# Side-chain replacements in a minibinder against a Pseudochryseolinea flava LRR protein

The target is the disease resistance R13L4/SHOC-2-like LRR domain-containing protein of Pseudochryseolinea flava.

Target sequence: MPASISNFPSLNRLNCNHNEIVEIDAAIASLQDIEFLSLYNNRLTTVPRGVYLLRGLKIIDLYFNQIDSLTDDIANWRSLEILFVAHNKLFSLPDTLSSMEKLNELYAYDNRLTHLPRQLARLKDLKVLRGQSKYAKGTSS

Starting binder: DFFREALRDIADKAERLINLLEALKSSDKSERQKESDVKAYYNFYQELIDDFQDLLSEMSVDEIRENREDIEELEELLGEVKELFEELR

Here is the predicted structure of the unmutated complex.
Amino acid sequence: MPASISNFPSLNRLNCNHNEIVEIDAAIASLQDIEFLSLYNNRLTTVPRGVYLLRGLKIIDLYFNQIDSLTDDIANWRSLEILFVAHNKLFSLPDTLSSMEKLNELYAYDNRLTHLPRQLARLKDLKVLRGQSKYAKGTSS
Amino acid sequence: DFFREALRDIADKAERLINLLEALKSSDKSERQKESDVKAYYNFYQELIDDFQDLLSEMSVDEIRENREDIEELEELLGEVKELFEELR
């Protein structure tokens, strides 16, 4: 576990990779200046509630967890521009994702998504990137 | 561009790992030797994933957007590596 996560980088970036985290204390929500949060390679099955309350996030990295759903609380991420959720167990995305007006890129490779909510069409600039999924791989066109 | 070059470096290594895994799949090595090689190659795969994640953690929103095509290519290569490991197991 790298102790080299500096206490003096910008207060707006937090990296908690490789920690076998299954839960995060609700007090994380007090870090309202955080614009980047990484929880890469943990054991999350859901996004912790306090993380949903980080309304200033621009980027969140949830790669390589065991997340099977994103709740409607995702709408709290009003500033989020990039969502990294690849290599999880997502079956679907919540309809409330369409309220995230600044969301541009959703990296969702290697999940279990069969379809996307129809309301995502409202986010005309959103790119949903899942090209290595079995649902995209093998398409000849 | 530093991020473009770093992403392409990782992609090159992923391509080499694909070649190593395909060669192992078709080799006549003993089962014990194949198990040893698979373990070493899996450690290499993990290092590539960590390197990729380290880059993502340093990039701004704009830098991620500017490098989208290279990120997509790398994800596809890493997916091929993952499939090859599953075929060997």
């Amino acid at each position: 576990m790298p102790a080299s996560i500096s206490n003096f980088p910008s207060l707006n970036r937090l990296n908690c990779n490789h920690n076998e985290i299954v839960e995060i204390d609700a007090a994380i929500a007090s870090l309202q200046d955080i614009e980047f949060l990484s929880l890469y390679n943990n054991r999350l099955t859901t996004v912790p509630r306090g993380v949903y309350l980080l309304r200033g996030l621009k980027i969140i990295d949830l790669y390589f967890n065991q997340i099977d759903s994103l709740t409607d609380d995702i709408a709290n991420w009003r500033s989020l521009e990039i969502l990294f959720v690849a290599h999880n167990k997502l079956f679907s995305l919540p309809d409330t994702l369409s309220s995230m007006e600044k969301l541009n890129e959703l990296y969702a490779y290697d999940n279990r998504l069969t379809h996307l909510p129809r309301q995502l069409a409202r986010l005309k600039d959103l790119k949903v990137l899942r090209g290595q999924s079995k649902y995209a791989k093998g398409t000849s066109s | 561009d530093f991020f473009r070059e770093a992403l392409r470096d990782i992609a090159d290594k992923a391509e080499r790992l694909i070649n190593l895994l395909e060669a192992l799949k078709s080799s006549d090595k003993s089962e014990r030797q194949k198990e040893s090689d698979v373990k070493a190659y899996y450690n290499f795969y993990q290092e590539l994933i960590d390197d990729f994640q380290d880059l993502l953690s340093e990039m701004s929103v704009d830098e991620i957007r500017e490098n989208r095509e290279d990120i997509e290519e790398l994800e596809e290569l890493l997916g091929e590596v993952k499939e090859l490991f599953e075929e060997l197991r």

Every structure, and every gain, loss or tie described here, is a computational estimate rather than a measurement.

## 1. Q53A, E75D and E83A

In the starting binder, Gln53 of helix 2 rests against the target's Tyr40 and Tyr63. On helix 3, Glu75 hydrogen-bonds to target Tyr63 and His87, while Glu83 has no stable partner.

The candidate ranks far better and becomes the incumbent. Asp75 keeps both hydrogen bonds, Ala53 still touches Tyr40, and Ala83 remains free. Binder Phe52 and Leu56 now reach Tyr63, although Asp50 loses its hydrogen bond to Tyr40. Shorter side chains may let the helices settle closer, but no single replacement can be credited.

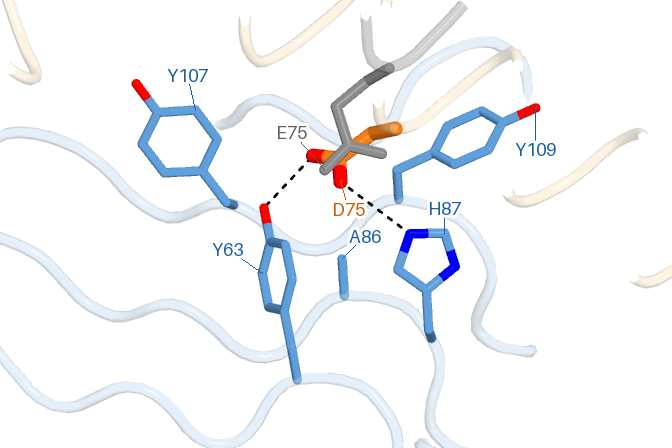
E75D beside target Tyr63, His87 and Tyr109, with the old side chain gray, the new one orange and target residues blue. Dashes in these pictures mark polar contacts in a single prediction; the text goes by what most predictions agree on, which may be fewer bonds.

## 2. S57Y, V61A and R68Y

Binder Ser57 touches target Phe36 and hydrogen-bonds through its backbone to Arg13. On helix 3, Val61 sits against the target's Ile59, Glu81 and Ile82, and Arg68 against its Glu105 and Leu129.

This is a poorer predicted binder, and the incumbent stays. Tyr57 spreads across more of the target, but Ala61 only grazes its neighbours and Tyr68 trades Glu105 for Lys127. Thinner hydrophobic packing and the loss of a positive charge near Glu105 may outweigh the added surface.

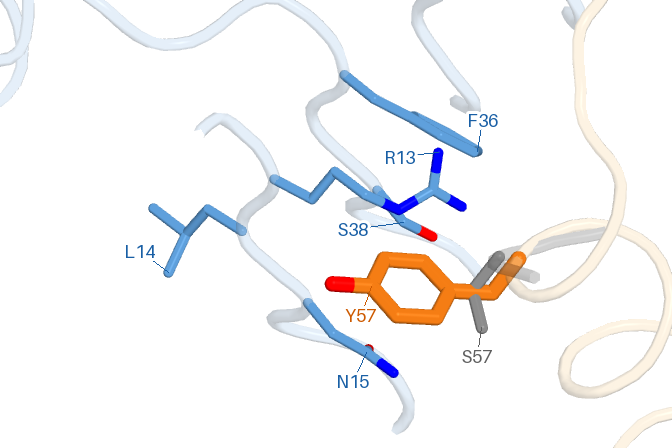
S57Y with target Arg13, Asn15, Phe36 and Ser38.

## 3. I64L and E72R

On binder helix 3, Ile64 fills a hydrophobic strand patch formed by target Ile59, Ile82, Phe84 and Tyr107. Glu72 leans on the target's Leu129.

The pair ranks far worse and is dropped. No reliable binding pose emerges, so new contacts cannot be read. Leucine's different branching may fit the patch badly, or the charge reversal may be responsible.

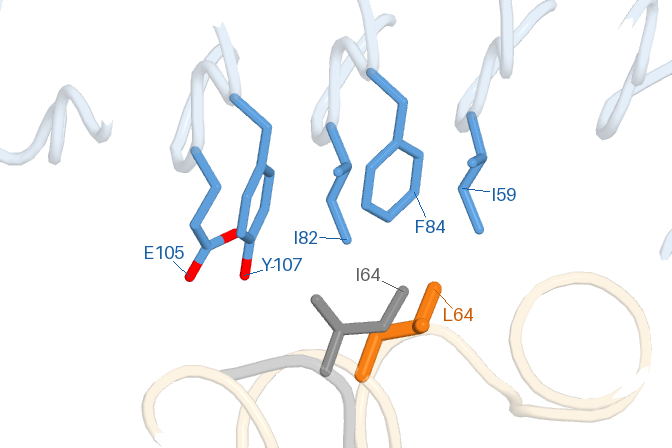
I64L among target Ile59, Ile82, Phe84 and Tyr107.

## 4. M59F, R65M and D75E

Binder Met59, in a loop, brushes target Arg13 and Ile59. Arg65 forms a salt bridge with the target's Glu81 and a hydrogen bond with its Asn104, while Asp75 bonds to its Tyr63 and His87.

A far poorer predicted binder results, with no dependable placement, and it is discarded. Methionine cannot reproduce arginine's polar interactions, a plausible cost, though either other replacement could contribute.

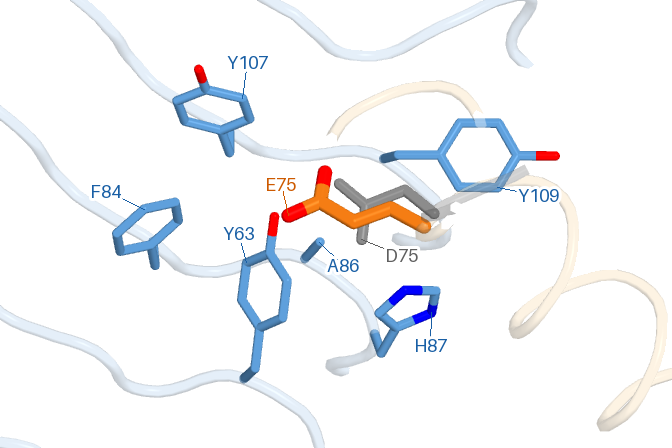
D75E, superposed on the incumbent's pose, near target Tyr63, His87 and Tyr109.

## 5. Q46F and F52M

Both positions lie on binder helix 2, where Gln46 skims target Asn41 and Phe52 lies against target Tyr63.

The candidate ranks far worse, leaving the incumbent in place. Phe46 finds no lasting partner. Met52 still touches Tyr63, but binder Leu56 no longer does, suggesting that the aromatic ring helps organise packing around this tyrosine.

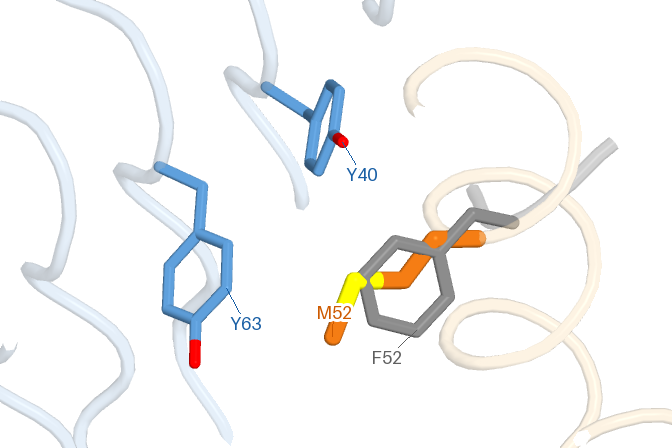
F52M beside target Tyr40 and Tyr63.

## 6. I64R, E72K and E76F

These replacements on binder helix 3 affect Ile64 in the hydrophobic patch, Glu72 against target Leu129 and Glu76 against target Tyr109.

Together they give a far poorer predicted binder, which is set aside. Its position on the target is uncertain. Burying a charged arginine among nonpolar side chains is a likely penalty, though it is not tested alone.

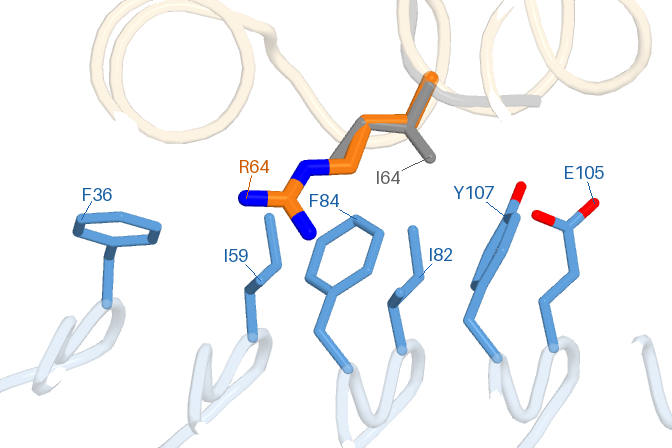
I64R, overlaid on the incumbent's pose, with target Ile59, Ile82, Phe84 and Tyr107.

## 7. A53M and S57Q

One turn apart on binder helix 2, Ala53 touches target Tyr40, while Ser57 contacts target Arg13 and Phe36.

This candidate ranks far worse and is not kept. The prediction settles on no convincing pose. Crowding is possible, but size alone is an incomplete explanation, since earlier designs dock with glutamine at 53 or tyrosine at 57.

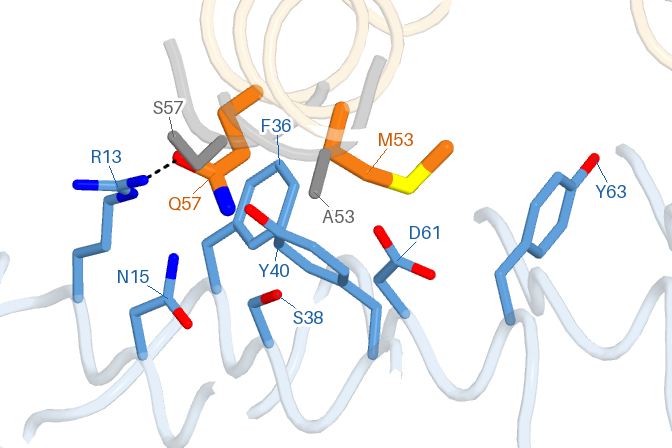
A53M and S57Q facing target Arg13, Phe36, Tyr40 and Tyr63.

## 8. F52M and I64L

Two earlier replacements are combined, at binder Phe52, which touches target Tyr63, and at Ile64, which occupies the hydrophobic patch.

The incumbent holds, as the combination ranks far worse and lacks a credible pose. Met52 allows docking in candidate 5, whereas both Leu64 candidates lose it. Suspicion therefore falls on the leucine, without proof.

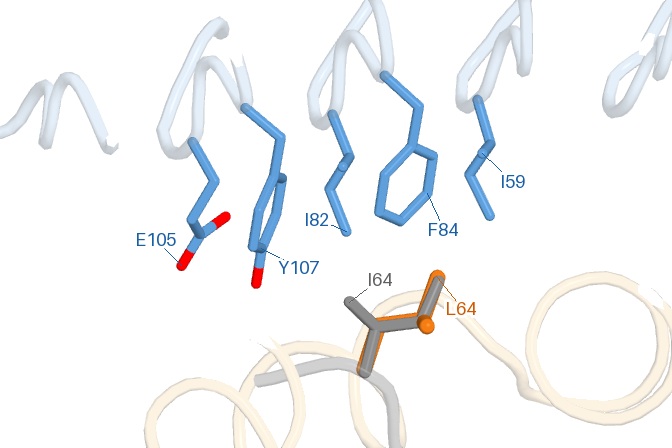
I64L with target Ile59, Ile82, Phe84 and Tyr107.

## 9. A53W, V61W and I64H

Binder Ala53 meets target Tyr40, while Val61 and Ile64 together cover the target's Ile59 and Ile82.

The result is a far poorer predicted binder and is rejected. No trustworthy complex is obtained. The bulky tryptophans probably obstruct close approach, and histidine brings polarity to a nonpolar surface.

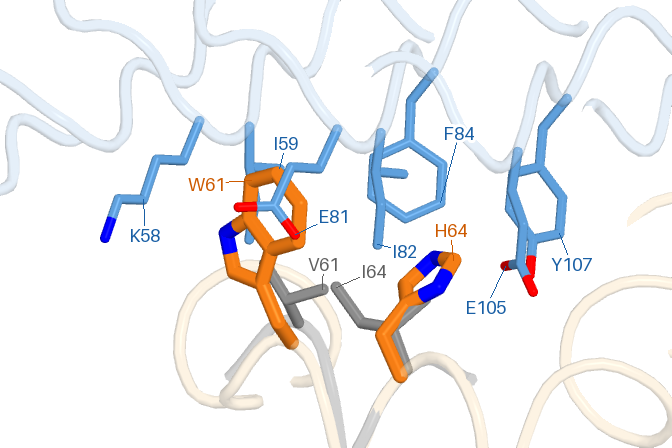
V61W and I64H, laid onto the incumbent's pose, near target Ile59, Glu81, Ile82 and Phe84.

## 10. I49M and E80D

Ile49 on binder helix 2 contacts target Tyr40 and Phe64, with a backbone hydrogen bond to the former. Glu80 on helix 3 makes no persistent contact.

This candidate ranks better and takes over as incumbent. Met49 keeps the backbone bond and lies against Asn41 and Phe64. Asp80 hydrogen-bonds to target Ser133 and touches Tyr135, which binder Glu22 and Leu84 now also engage. Recruiting this target loop plausibly explains the gain, although the two replacements are not separated.

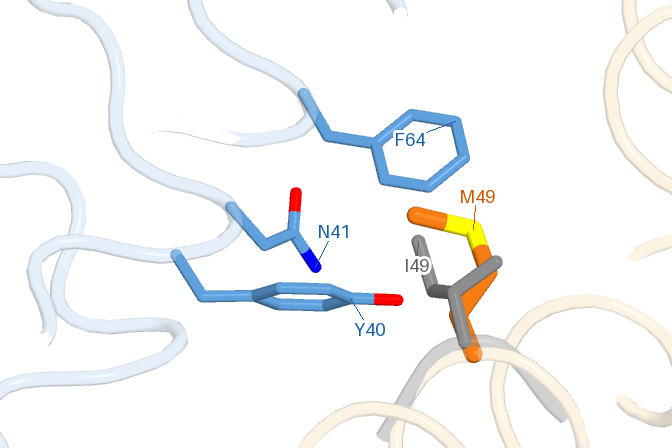
I49M beside target Tyr40, Asn41 and Phe64.

## 11. L56I and V61P

Binder Leu56 on helix 2 spans target Tyr63 and Phe84. Val61, early in helix 3, meets the target's Ile59, Glu81 and Ile82.

The candidate is a far poorer predicted binder and goes no further. Ile56 loses Tyr63, Pro61 loses Ile82, and binder Leu78 parts from target Phe64. Proline's constrained backbone may shift helix 3, compounding the reduced packing.

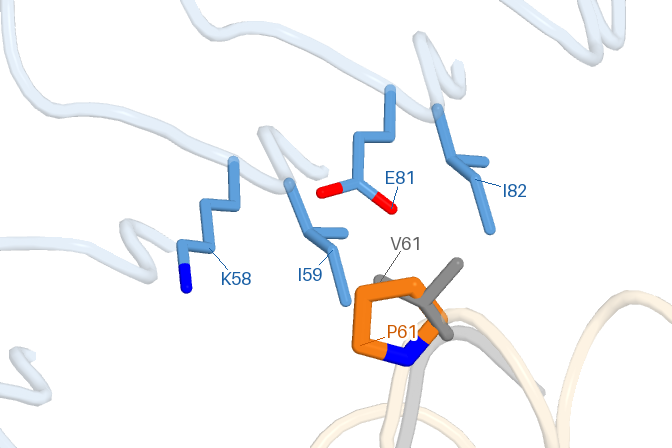
V61P with target Ile59, Glu81 and Ile82.

## 12. I64L and R65F

Binder Ile64 sits in the hydrophobic patch, and its neighbour Arg65 engages target Glu81, Asn104 and Glu105.

These replacements rank far worse and are abandoned, with the pose unresolved. Leu64 is again present, but phenylalanine is also an unpromising partner for the acidic, polar surface facing position 65.

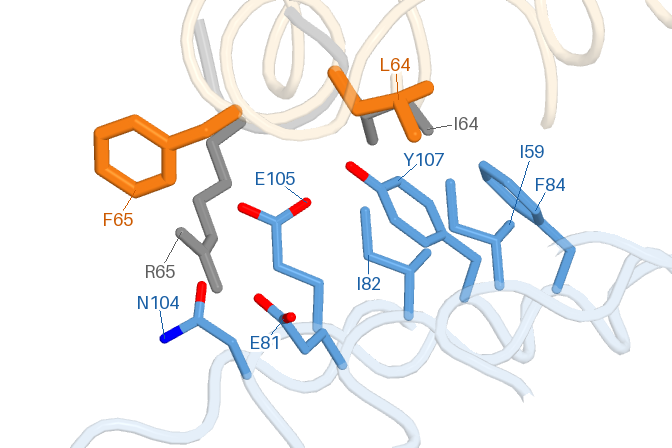
I64L and R65F, superposed on the incumbent's pose, near target Glu81, Ile82, Phe84, Asn104 and Glu105.

## 13. A53G and E87L

Binder Ala53 rests on target Tyr40, while Glu87, near the binder's C-terminus, only just reaches target Tyr135.

A better predicted binder emerges and becomes the incumbent. The Gly53 backbone hydrogen-bonds to target Asn17 and Tyr40, binder Ser57 gains a bond to Asn15, and Leu87 settles against Tyr135. Removing the methyl group may admit helix 2 more closely, while leucine suits an aromatic face. Either or both could account for the gain.

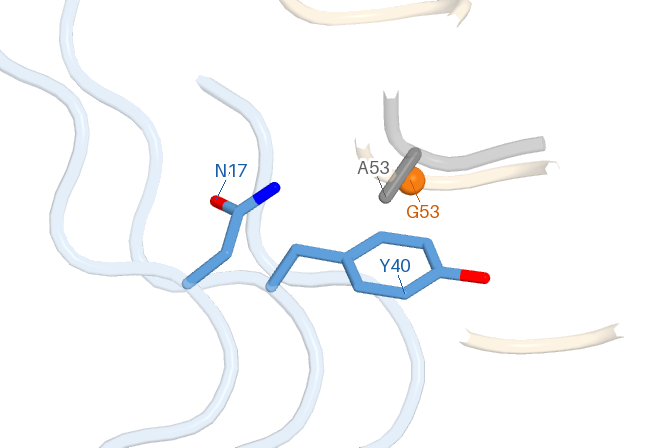
A53G next to target Asn17 and Tyr40.

## 14. L56I and E76I

Binder Leu56 contacts target Tyr63 and Phe84, and Glu76 lies along target Tyr109.

The ranking is essentially unchanged, so the incumbent remains. Ile56 again loses Tyr63, while Ile76 retains Tyr109. Elsewhere, binder Asp54 gains a hydrogen bond to His18 and Ile64 loses Tyr107, among other shifts that may cancel. The tolerance of L56I here points to proline as the likelier problem in candidate 11.

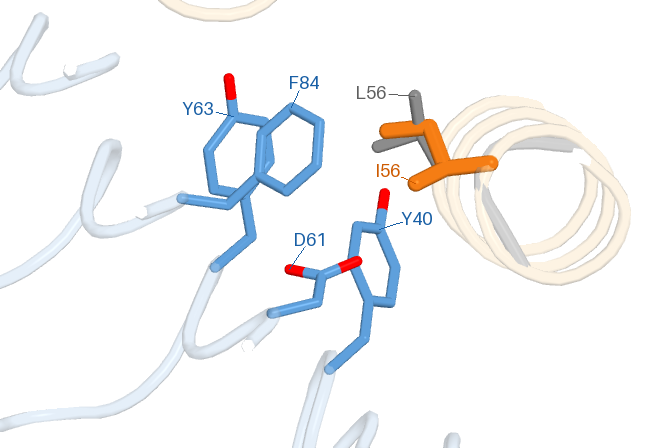
L56I with target Tyr40, Tyr63 and Phe84.

## 15. R65N and L84I

On binder helix 3, Arg65 hydrogen-bonds to target Asn104 and lies against Glu105. Leu84 touches target Tyr135.

The candidate ranks far worse and is not adopted. Ile84 keeps its contact, but Asn65 loses the hydrogen bond and scarcely reaches the target. Binder Arg68 also sits close to the like-charged target Lys127. Losing arginine's reach and charge seems the likelier cause.

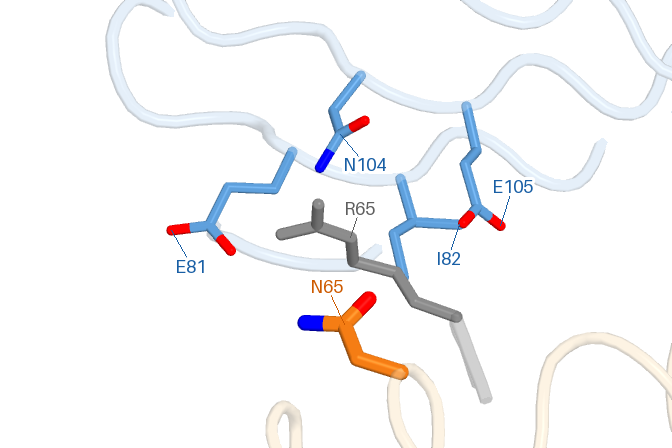
R65N near target Glu81, Asn104 and Glu105.

## 16. E58W and E72I

Glu58 on binder helix 2 makes only glancing contact with target Arg13, and Glu72 on helix 3 leans on target Leu129.

This candidate ranks about level with the incumbent, which is retained. Trp58 remains marginal and Ile72 preserves the Leu129 contact, suggesting that neither position depends on its negative charge.

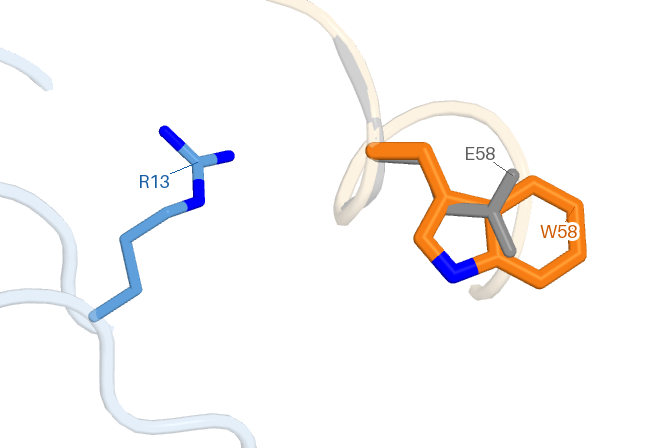
E58W beside target Arg13.

## The final design and what the target favors

Candidate 13 is the best overall, carrying I49M, A53G (by way of Q53A), E75D, E80D, E83A and E87L. It ranks far better than the starting binder, and its interface is predicted with confidence.

Final binder: DFFREALRDIADKAERLINLLEALKSSDKSERQKESDVKAYYNFYQELMDDFGDLLSEMSVDEIRENREDIEELDELLGDVKALFELLR

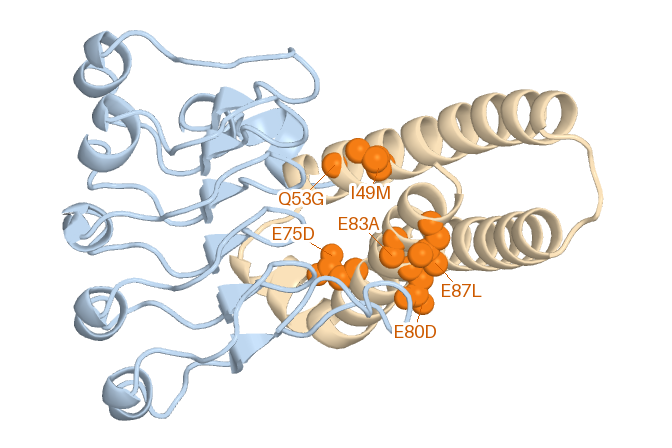
The final complex, with the target pale blue, the binder pale orange and side chains that differ from the start as orange spheres.

Because every replacement is tested in company, these preferences are inferences. The predictions favor a hydrophobic centre, with binder Val61 and Ile64 on the target's strands around Ile59, Ile82 and Phe84. On binder helix 2, they favor Phe52 against target Tyr63, an aliphatic residue at 56, Met49 against target Phe64, and small residues at 53 and 57, where the backbone hydrogen-bonds to the target.

On binder helix 3, the preferred polar residues are Arg65 and Arg68 near target Asn104 and Glu105, Asp75 bonding to Tyr63 and His87, and Lys82, never varied, pairing with Asp110. Binder Asp80, Ala83, Leu84 and Leu87 extend the interface onto target Tyr135. Binder positions 58, 72 and 76 appear to tolerate the hydrophobic residues in candidates 14 and 16, without clear benefit.

The predictions argue against replacing binder Ile64, even with leucine, and against giving up Arg65 or Phe52. They also disfavor methionine or tryptophan at 53, and alanine, proline or tryptophan at 61.